Editing a nanobody against ribosomal protein uS4c

The target is small ribosomal subunit protein uS4c, and the binder is a 114-residue nanobody. Every structure and outcome here comes from computation, and nothing is measured. Residues are numbered sequentially along each chain, not by an antibody scheme.

Target sequence: MSRYRGPRLKKIRRLGALPGLTSKGTRPGSDLRNQFRSGKRSQYRIRLEEKQKLRFHYGLTERQLLRYVHIAGKAKGSTGQVLLQLLEMRLDNILFRLGMAPTIPGARQLVNHRHILVNGRIVDIPSYRCKPRDIITTKDKQRSKVLIQNNMDSSTREELPKHLTLDSFQHKGLVNQIIDSKWVGLKINELLVVEYYSRQT

Starting design: QVQLVESGGGLVQVGGSLRLSCVVSGSFNEDWVRGWYRQAPGKRREMVADIFAELPPEYAGSVKGRFTISRDNAKKTSYLQMNNVKPEDTGVYYCRLGNRASYWGQGTQVTVSS

Predicted starting complex, target first:
């Protein structure tokens, strides 16, 4: 099992809003079970919960997330910010942010079923790392075009993050640049995630 | 809100040149697609040229080497320079601004005569 497949709403209630996992929102302040159990949260639980937010939002296994943390730790700059950049630049996440899929699992299914081209070639790897100037398009088949159009028609009208440009008429997305961490759509304290893994071997 | 107005169409002789302009009013992102399309009598509207963000312009094969698309973001204007025009270039030319939605001008007639 490479991904969590249990009830998505239960995870939202425990962890707060997870827009990449489900298109259904949570009511602010509606999660009473999470906030006032007897006793205080430990520092370990605080870090764990932040890590779980990240993992479930992007639909990652623990092993995958750990690998990204290691890659980010070797890169220049803030490990936490690089971690977010690596996750946000995944093809499945880019499709979600473009509105070509309503959720990251939905985007992953589009990729796995070979509906998506990057720079004119089919890419069926959801973890493909998009880079500046990558052009994302739909396979030139009626089935693929209808599927993407239906997703875009049901998509919210949120503004695109500045690292992405879209021509929805031609089903063409462009990655302008690597994301600035302030454009990440998940409210996350990435330092807590990095700290969680720094206390493990 | 967003409105596009084409100008510069008219009559031009075979082998001649013509420059179309499209002024965009309203709020838009300069990385959105700016394109030119045309529709000949009895035919479907077809893409002529477009600019998508900072990518090199794309052209229809029938106009490559003869037409040049450009933009001036300060003036909120896109241009189509038509050189060495042919009779088959006759039609109504539409500019497009594209993002999640498409915005179209009302079109400008170009007629190529011998």
């Amino acid at each position: 099992m490479s991904r969590y497949r249990g009830p998505r709403l239960k995870k939202i209630r425990r962890l707060g809003a997870l827009p990449g996992l489900t298109s259904k929102g949570t009511r602010p302040g509606s999660d009473l079970r999470n906030q006032f159990r007897s006793g205080k949260r430990s520092q370990y639980r605080i870090r764990l919960e932040e890590k779980q937010k990240l993992r479930f939002h992007y639909g990652l296994t623990e092993r995958q997330l750990l690998r990204y943390v290691h890659i980010a730790g070797k890169a220049k700059g803030s490990t936490g910010q690089v971690l977010l950049q690596l996750l946000e630049m995944r093809l499945d996440n880019i499709l979600f942010r473009l509105g070509m899929a309503p959720t990251i699992p939905g985007a992953r299914q589009l990729v796995n079923h070979r509906h998506i081209l990057v720079n004119g070639r089919i890419v069926d790897i959801p973890s493909y790392r998009c880079k500046p100037r990558d052009i994302i398009t739909t396979k030139d088949k009626q089935r693929s075009k209808v599927l993407i159009q239906n997703n875009m028609d049901s998509s919210t009208r949120e503004e695109l993050p500045k690292h992405l440009t879209l021509d929805s008429f031609q089903h063409k997305g462009l990655v302008n640049q690597i994301i600035d961490s302030k454009w990440v759509g998940l409210k996350i304290n990435e330092l807590l995630v990095v700290e969680y893994y720094s206390r493990q071997t | 809100q967003v409105q596009l107005v084409e100008s510069g169409g008219g009559l031009v002789q075979v082998g001649g040149s013509l420059r179309l302009s499209c002024v965009v009013s309203g709020s838009f992102n300069e990385d959105w697609v700016r394109g030119w399309y045309r529709q000949a009598p009895g035919k479907r509207r077809e893409m002529v040229a477009d600019i998508f963000a900072e990518l090199p312009p794309e052209y229809a094969g029938s106009v490559k080497g003869r037409f040049t698309i450009s933009r001036d973001n300060a003036k909120k204007t896109s241009y189509l320079q038509m050189n060495n025009v042919k009779p088959e270039d006759t039609g109504v030319y539409y500019c497009r601004l594209g993002n999640r939605a498409s915005y179209w001008g009302q079109g400008t007639q170009v007629t190529v005569s011998s």

The starting design sits mainly on target residues 165 to 174. In CDR2, Phe52 lies across the target's strands, Leu55 rests on target Ile135 and Leu174, and Glu58 forms a salt bridge with target Lys172. In CDR3, Arg96 pairs with target Asp167, while Asn99 and Arg100 hydrogen-bond to target Ser168. Framework residues Tyr37 and Trp104 lean on target Phe169. Each mutant is built from the running best, initially this design.

Mutant 1. The edit p.Asp31His changes a CDR1 residue that only grazes target Thr165. This form of the binder is predicted to grip the target more tightly, and it becomes the running best. His31 also just grazes Thr165, so the contacts do not explain the gain.

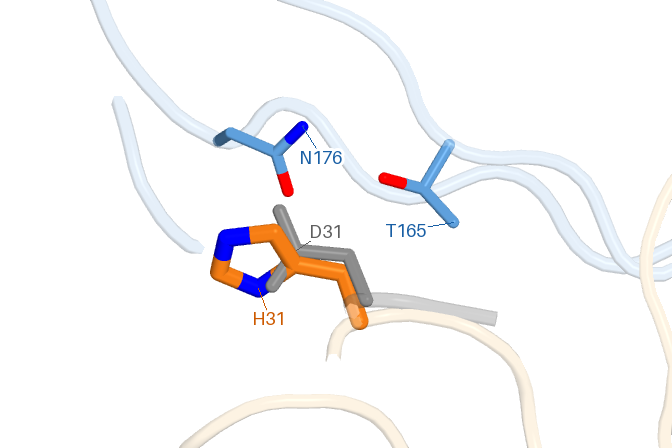
The p.Asp31His edit near target Thr165 and Asn176, with the old side chain gray, the new one orange and target residues blue. These views use one predicted model apiece and draw its polar contacts as dashes; the discussion ignores those that don't recur across predictions.

Mutant 2. The edit p.Phe52Ile replaces the CDR2 ring lying on target Thr165, Lys172, Gly173 and Leu174, while p.Ala101Gly trims a CDR3 residue that brushes target Ser168. With the running best as the baseline, the pair sharply lowers predicted affinity and is dropped. No reliable placement emerges. A smaller packing surface or a floppier loop could be responsible.

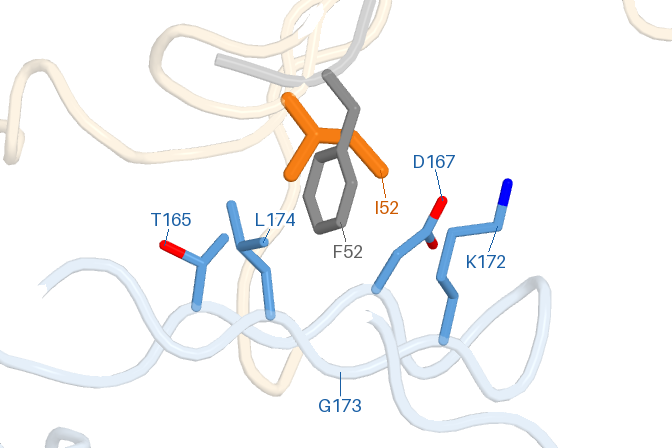
The p.Phe52Ile edit with target Thr165, Asp167, Lys172, Gly173 and Leu174.

Mutant 3. The edit p.Arg100Gln alters a CDR3 residue that rests on target Leu160 and hydrogen-bonds through its backbone to target Ser168. The variant's affinity is estimated to be lower than that of the running best, so Arg100 stays. Gln100 keeps both contacts and adds a hydrogen bond to the backbone of target Glu158. The loss may instead reflect the missing positive charge beside this acidic stretch of loop.

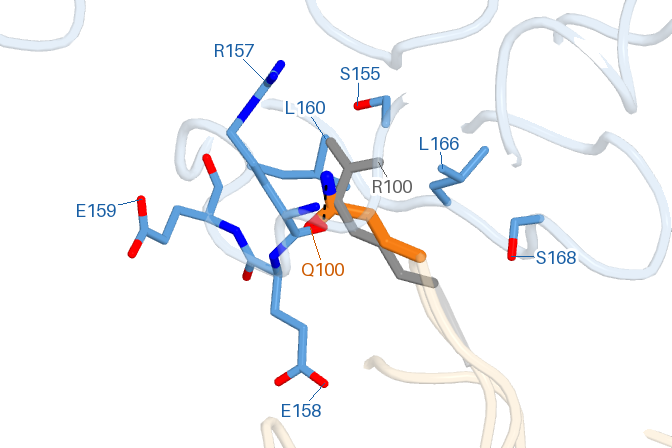
The p.Arg100Gln edit with target Glu158, Leu160 and Ser168.

Mutant 4. The edit p.Arg100Lys replaces the same arginine, which touches target Leu160 and Ser168. All told, the variant is predicted to bind about as strongly, and the running best is unchanged. Lys100 leaves Leu160, keeps the Ser168 bond and hydrogen-bonds to the backbone of target Thr156, while binder Phe52 gains contact with target Asp167. A long, positive side chain seems to matter more than its exact partners.

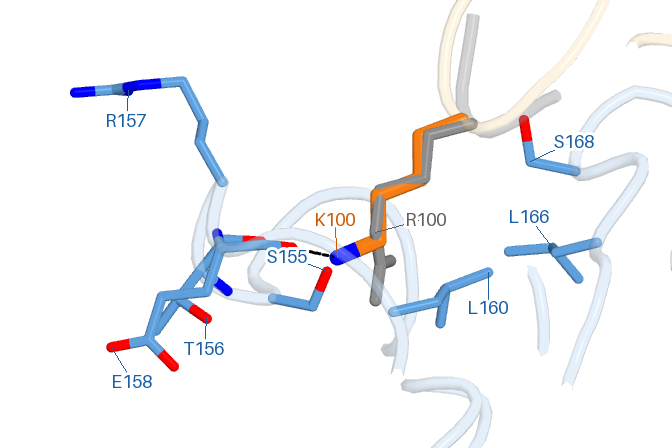
The p.Arg100Lys edit with target Thr156, Leu160 and Ser168.

Mutant 5. The edits p.Gly98Val and p.Ala101Thr enlarge CDR3 residues that lightly touch target Leu166 and Ser168, respectively. This form is predicted to grip far less tightly and is discarded. It finds no dependable binding position. Both new side chains branch close to the backbone, and either might crowd or reshape the loop.

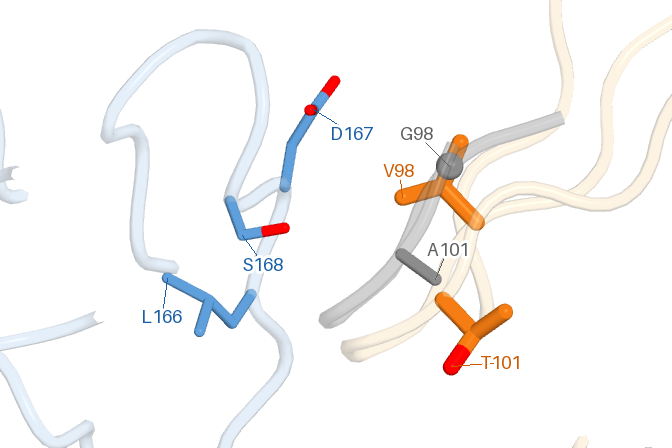
The p.Gly98Val and p.Ala101Thr edits with target Leu166, Asp167 and Ser168.

Mutant 6. The edit p.Phe52Ile, now alone, replaces the ring covering target Thr165, Lys172, Gly173 and Leu174. Against the running best, it lowers predicted affinity, so Phe52 stays. Ile52 loses Gly173 but keeps the others, suggesting that a broad, flat side chain covers this surface better. The milder loss implies that p.Ala101Gly contributes to the steep drop in mutant 2.

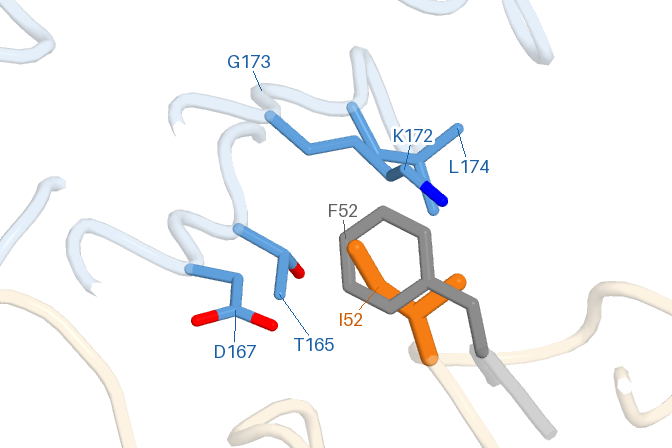
The p.Phe52Ile edit with target Thr165, Lys172, Gly173 and Leu174.

Mutant 7. In CDR3, p.Arg100Trp replaces the arginine at target Leu160 and Ser168, and p.Ser102Ile replaces a serine that skims target Phe169. Affinity is estimated to be lower than that of the running best, and neither edit is kept. Trp100 spreads over target Gly99, Met152, Ser155, Arg157, Glu158 and Leu166, and Ile102 settles against Phe169. Wider contact may not repay the lost charge, though either edit could be at fault.

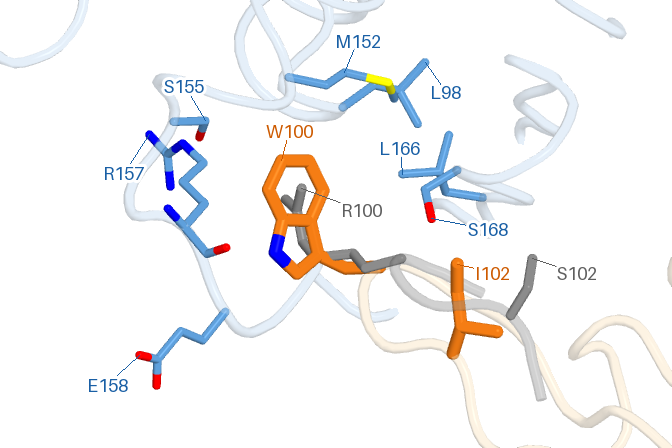
The p.Arg100Trp and p.Ser102Ile edits with target Met152, Arg157, Glu158, Leu166 and Ser168.

Mutant 8. In CDR2, p.Phe52Trp enlarges the ring on target Thr165, Lys172, Gly173 and Leu174, and p.Ala53Pro replaces a residue that grazes Leu174. All told, the variant is predicted to bind more strongly and becomes the running best. Trp52 keeps the old contacts and reaches target Asp167, while Pro53 rests on Thr165. Binder His31 gains a backbone hydrogen bond to Thr165 and Leu55 reaches target Arg133, although Val33 leaves Asp167 and Tyr37 loses its bond to target Gln170. Broader coverage and a stiffer loop may both help.

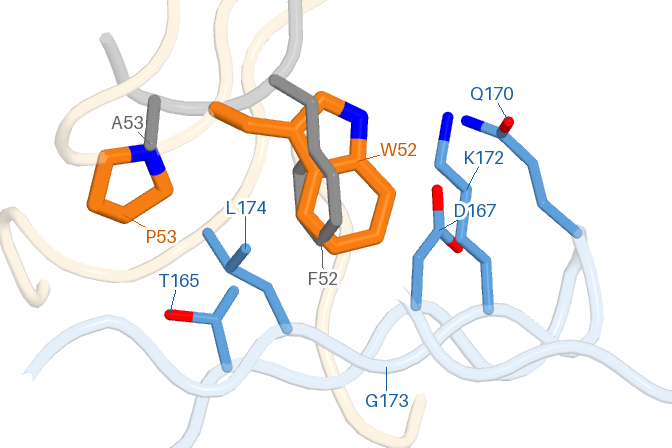
The p.Phe52Trp and p.Ala53Pro edits with target Thr165, Asp167, Lys172, Gly173 and Leu174.

Mutant 9. The edit p.Val33Ala shortens a CDR1 residue brushing target Thr165 and Asp167, while p.Arg96Ser replaces the CDR3 arginine that pairs with Asp167 and leans on target Phe169. This form is predicted to grip far less tightly and is set aside. Its placement on the target is uncertain. Losing the salt bridge is a plausible cause, but the edits are not tested separately.

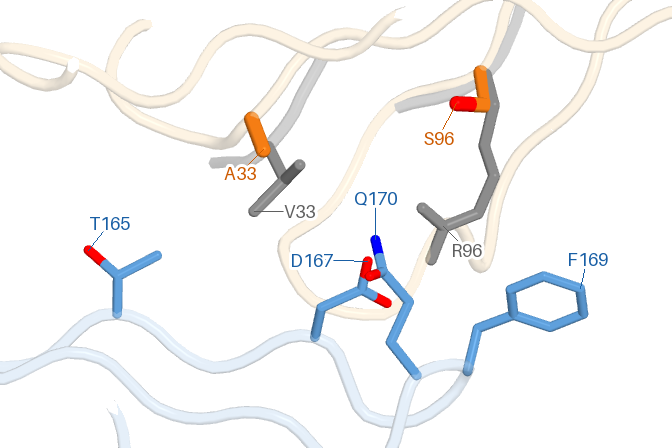
The p.Arg96Ser and p.Val33Ala edits, overlaid on the earlier design's pose, with target Thr165, Asp167 and Phe169.

Mutant 10. The edit p.His31Gln changes the CDR1 residue whose backbone bonds to target Thr165, and p.Leu55Gly removes the CDR2 side chain on target Arg133, Ile135 and Leu174. Together they keep predicted affinity near baseline, and the running best stands. Gln31 retains the Thr165 bond, rests on target Lys162 and hydrogen-bonds to the target backbone at Pro161, Lys162 and Leu164. Gly55 only skims Arg133, and binder Trp52 loses target Gly173. Gains and losses may cancel.

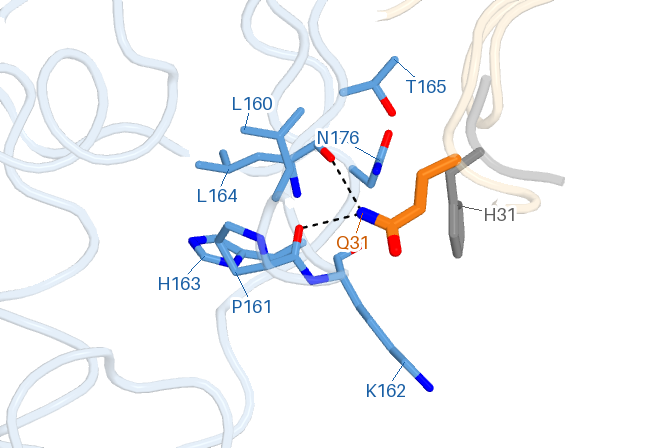
The p.His31Gln edit with target Pro161, Lys162, Leu164 and Thr165.

Mutant 11. The edit p.Leu55Gly alone removes the leucine resting on target Arg133, Ile135 and Leu174. Affinity is estimated to be lower than that of the running best, so Leu55 stays. Gly55 again just skims Arg133, and binder Trp52 again loses target Gly173. Leucine probably supplies useful hydrophobic packing, and Gln31 appears to offset its absence in mutant 10.

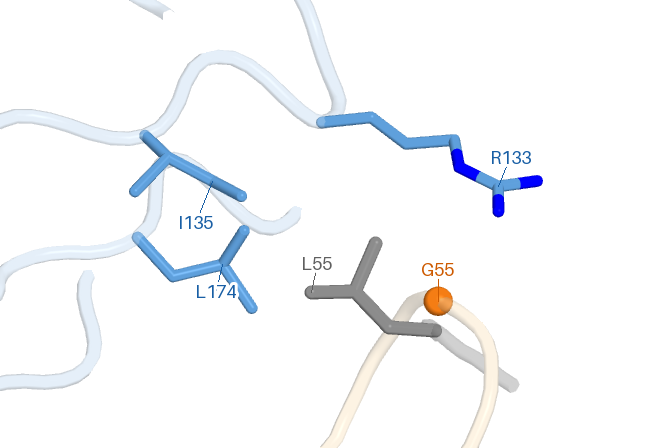
The p.Leu55Gly edit with target Arg133, Ile135 and Leu174.

Mutant 12. The edit p.His31Leu changes the CDR1 residue bonded to target Thr165, and p.Glu54Leu changes a CDR2 residue that touches target Asn176 and bonds through its backbone to target Arg133. All told, the variant is predicted to bind more strongly and becomes the running best. Both backbone bonds survive. Leu31 rests on target Lys162, Leu54 packs against Arg133 as well as Asn176, and binder Pro53 reaches target Leu174. Lysine and arginine have long carbon stems that may suit leucine, though neither edit can be credited alone.

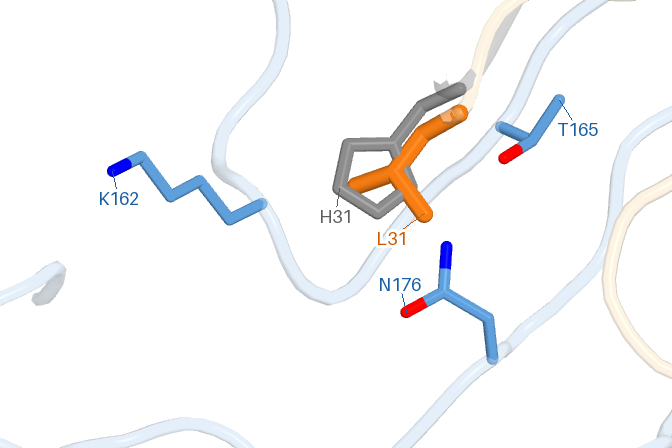
The p.His31Leu edit with target Lys162, Thr165 and Asn176.

Mutant 13. In CDR2, p.Pro53Met replaces the proline on target Thr165 and Leu174, and p.Leu55Tyr replaces the leucine on target Ile135 and Leu174. This form is predicted to grip far less tightly and is dropped. No convincing complex forms in the model. The larger side chains may not fit, or the loop may need proline's rigidity.

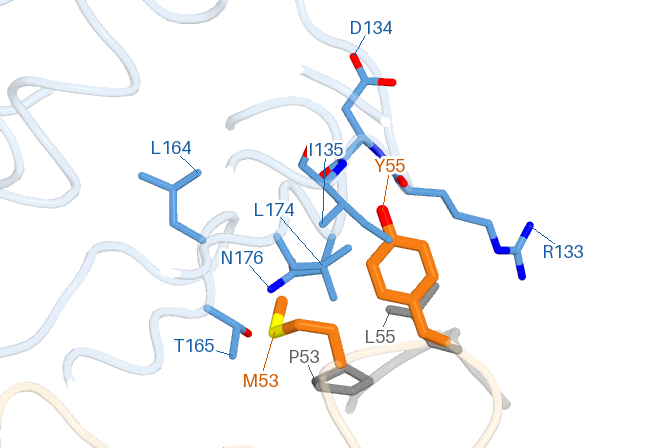
The p.Leu55Tyr and p.Pro53Met edits, overlaid on the earlier design's pose, with target Ile135, Thr165 and Leu174.

Mutant 14. The edit p.Trp52Tyr changes the ring spanning target Thr165, Asp167 and Lys172 to Leu174. Alongside it, p.Arg100Phe replaces the arginine that rests on target Arg157 and Leu160 and bonds to the target backbone at Leu98 and Glu158. Against the running best, the pair greatly lowers predicted affinity and is discarded. Tyr52 hydrogen-bonds to Asp167 but leaves Thr165, Gly173 and Leu174. Phe100 packs along target residues 157 to 160, but lacks arginine's charge and side-chain hydrogen bonds. Either loss could matter.

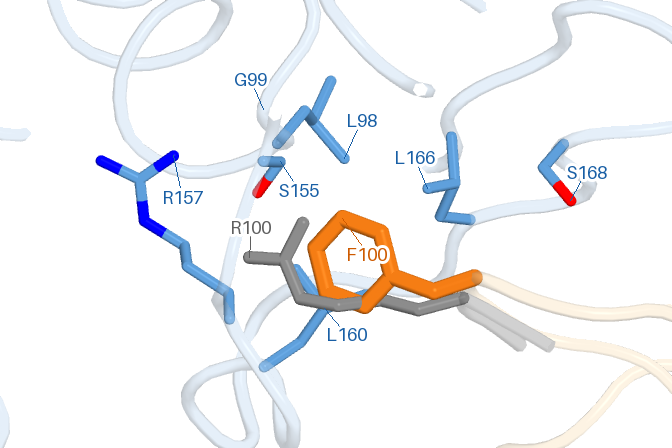
The p.Arg100Phe edit with target Leu98, Arg157, Leu160 and Ser168.

Mutant 15. In CDR2, p.Asp50Ile replaces a residue hydrogen-bonded to target Gln170, and p.Pro53Arg replaces the proline on target Thr165 and Leu174. Affinity is estimated to be lower than that of the running best, and neither edit is kept. Ile50 merely rests on Gln170, and Arg53 finds no stable partner. Despite new contacts elsewhere, binder Leu31 and Asn99 lose backbone bonds to target Thr165 and Ser168, which suggests a less snug fit.

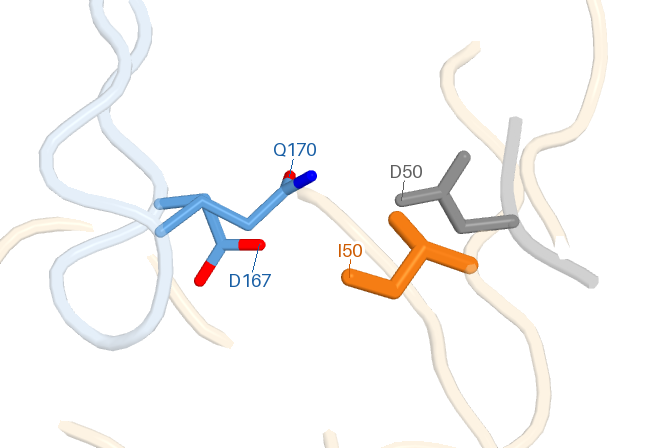
The p.Asp50Ile edit with target Asp167 and Gln170.

The overall best is mutant 12, which differs from the start by p.Asp31Leu, p.Phe52Trp, p.Ala53Pro and p.Glu54Leu. It is predicted to bind far more strongly than the starting design, with a confidently modelled interface.

Final design: QVQLVESGGGLVQVGGSLRLSCVVSGSFNELWVRGWYRQAPGKRREMVADIWPLLPPEYAGSVKGRFTISRDNAKKTSYLQMNNVKPEDTGVYYCRLGNRASYWGQGTQVTVSS

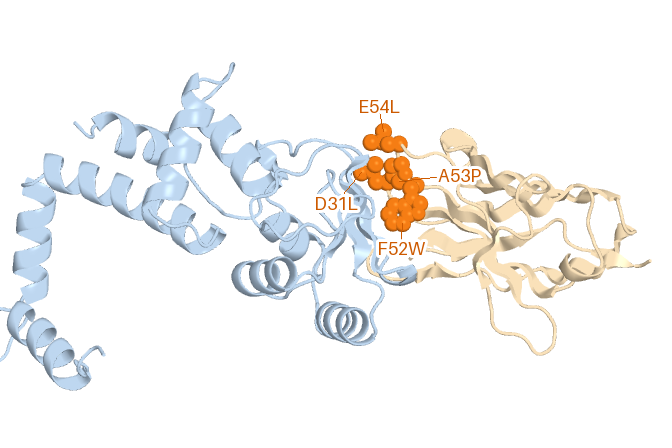
The final complex, with the target pale blue, the binder pale orange and side chains that differ from the start as orange spheres.

Against this target, the predictions favor broad, largely nonpolar coverage of the strands around Thr165 and Leu174. The binder supplies it with tryptophan at 52, proline at 53 and leucine at 55. Leucines at 31 and 54, favored as a pair, add packing on target Lys162 and Arg133 while keeping their backbone hydrogen bonds. Binder position 100 does best with a long, positive side chain, arginine or lysine.

The favored design also keeps Arg96 paired with target Asp167, Glu58 with Lys172, Asp50 with Gln170 and Asn99 with Ser168, while Tyr37 and Trp104 cover target Phe169. None of these binder residues is tested alone.

The predictions argue against shrinking binder positions 52 or 55 and against removing the charge at 100. On the weaker evidence of paired edits, they also disfavor replacing Arg96 or Pro53 and disturbing the small residues at 98 and 101.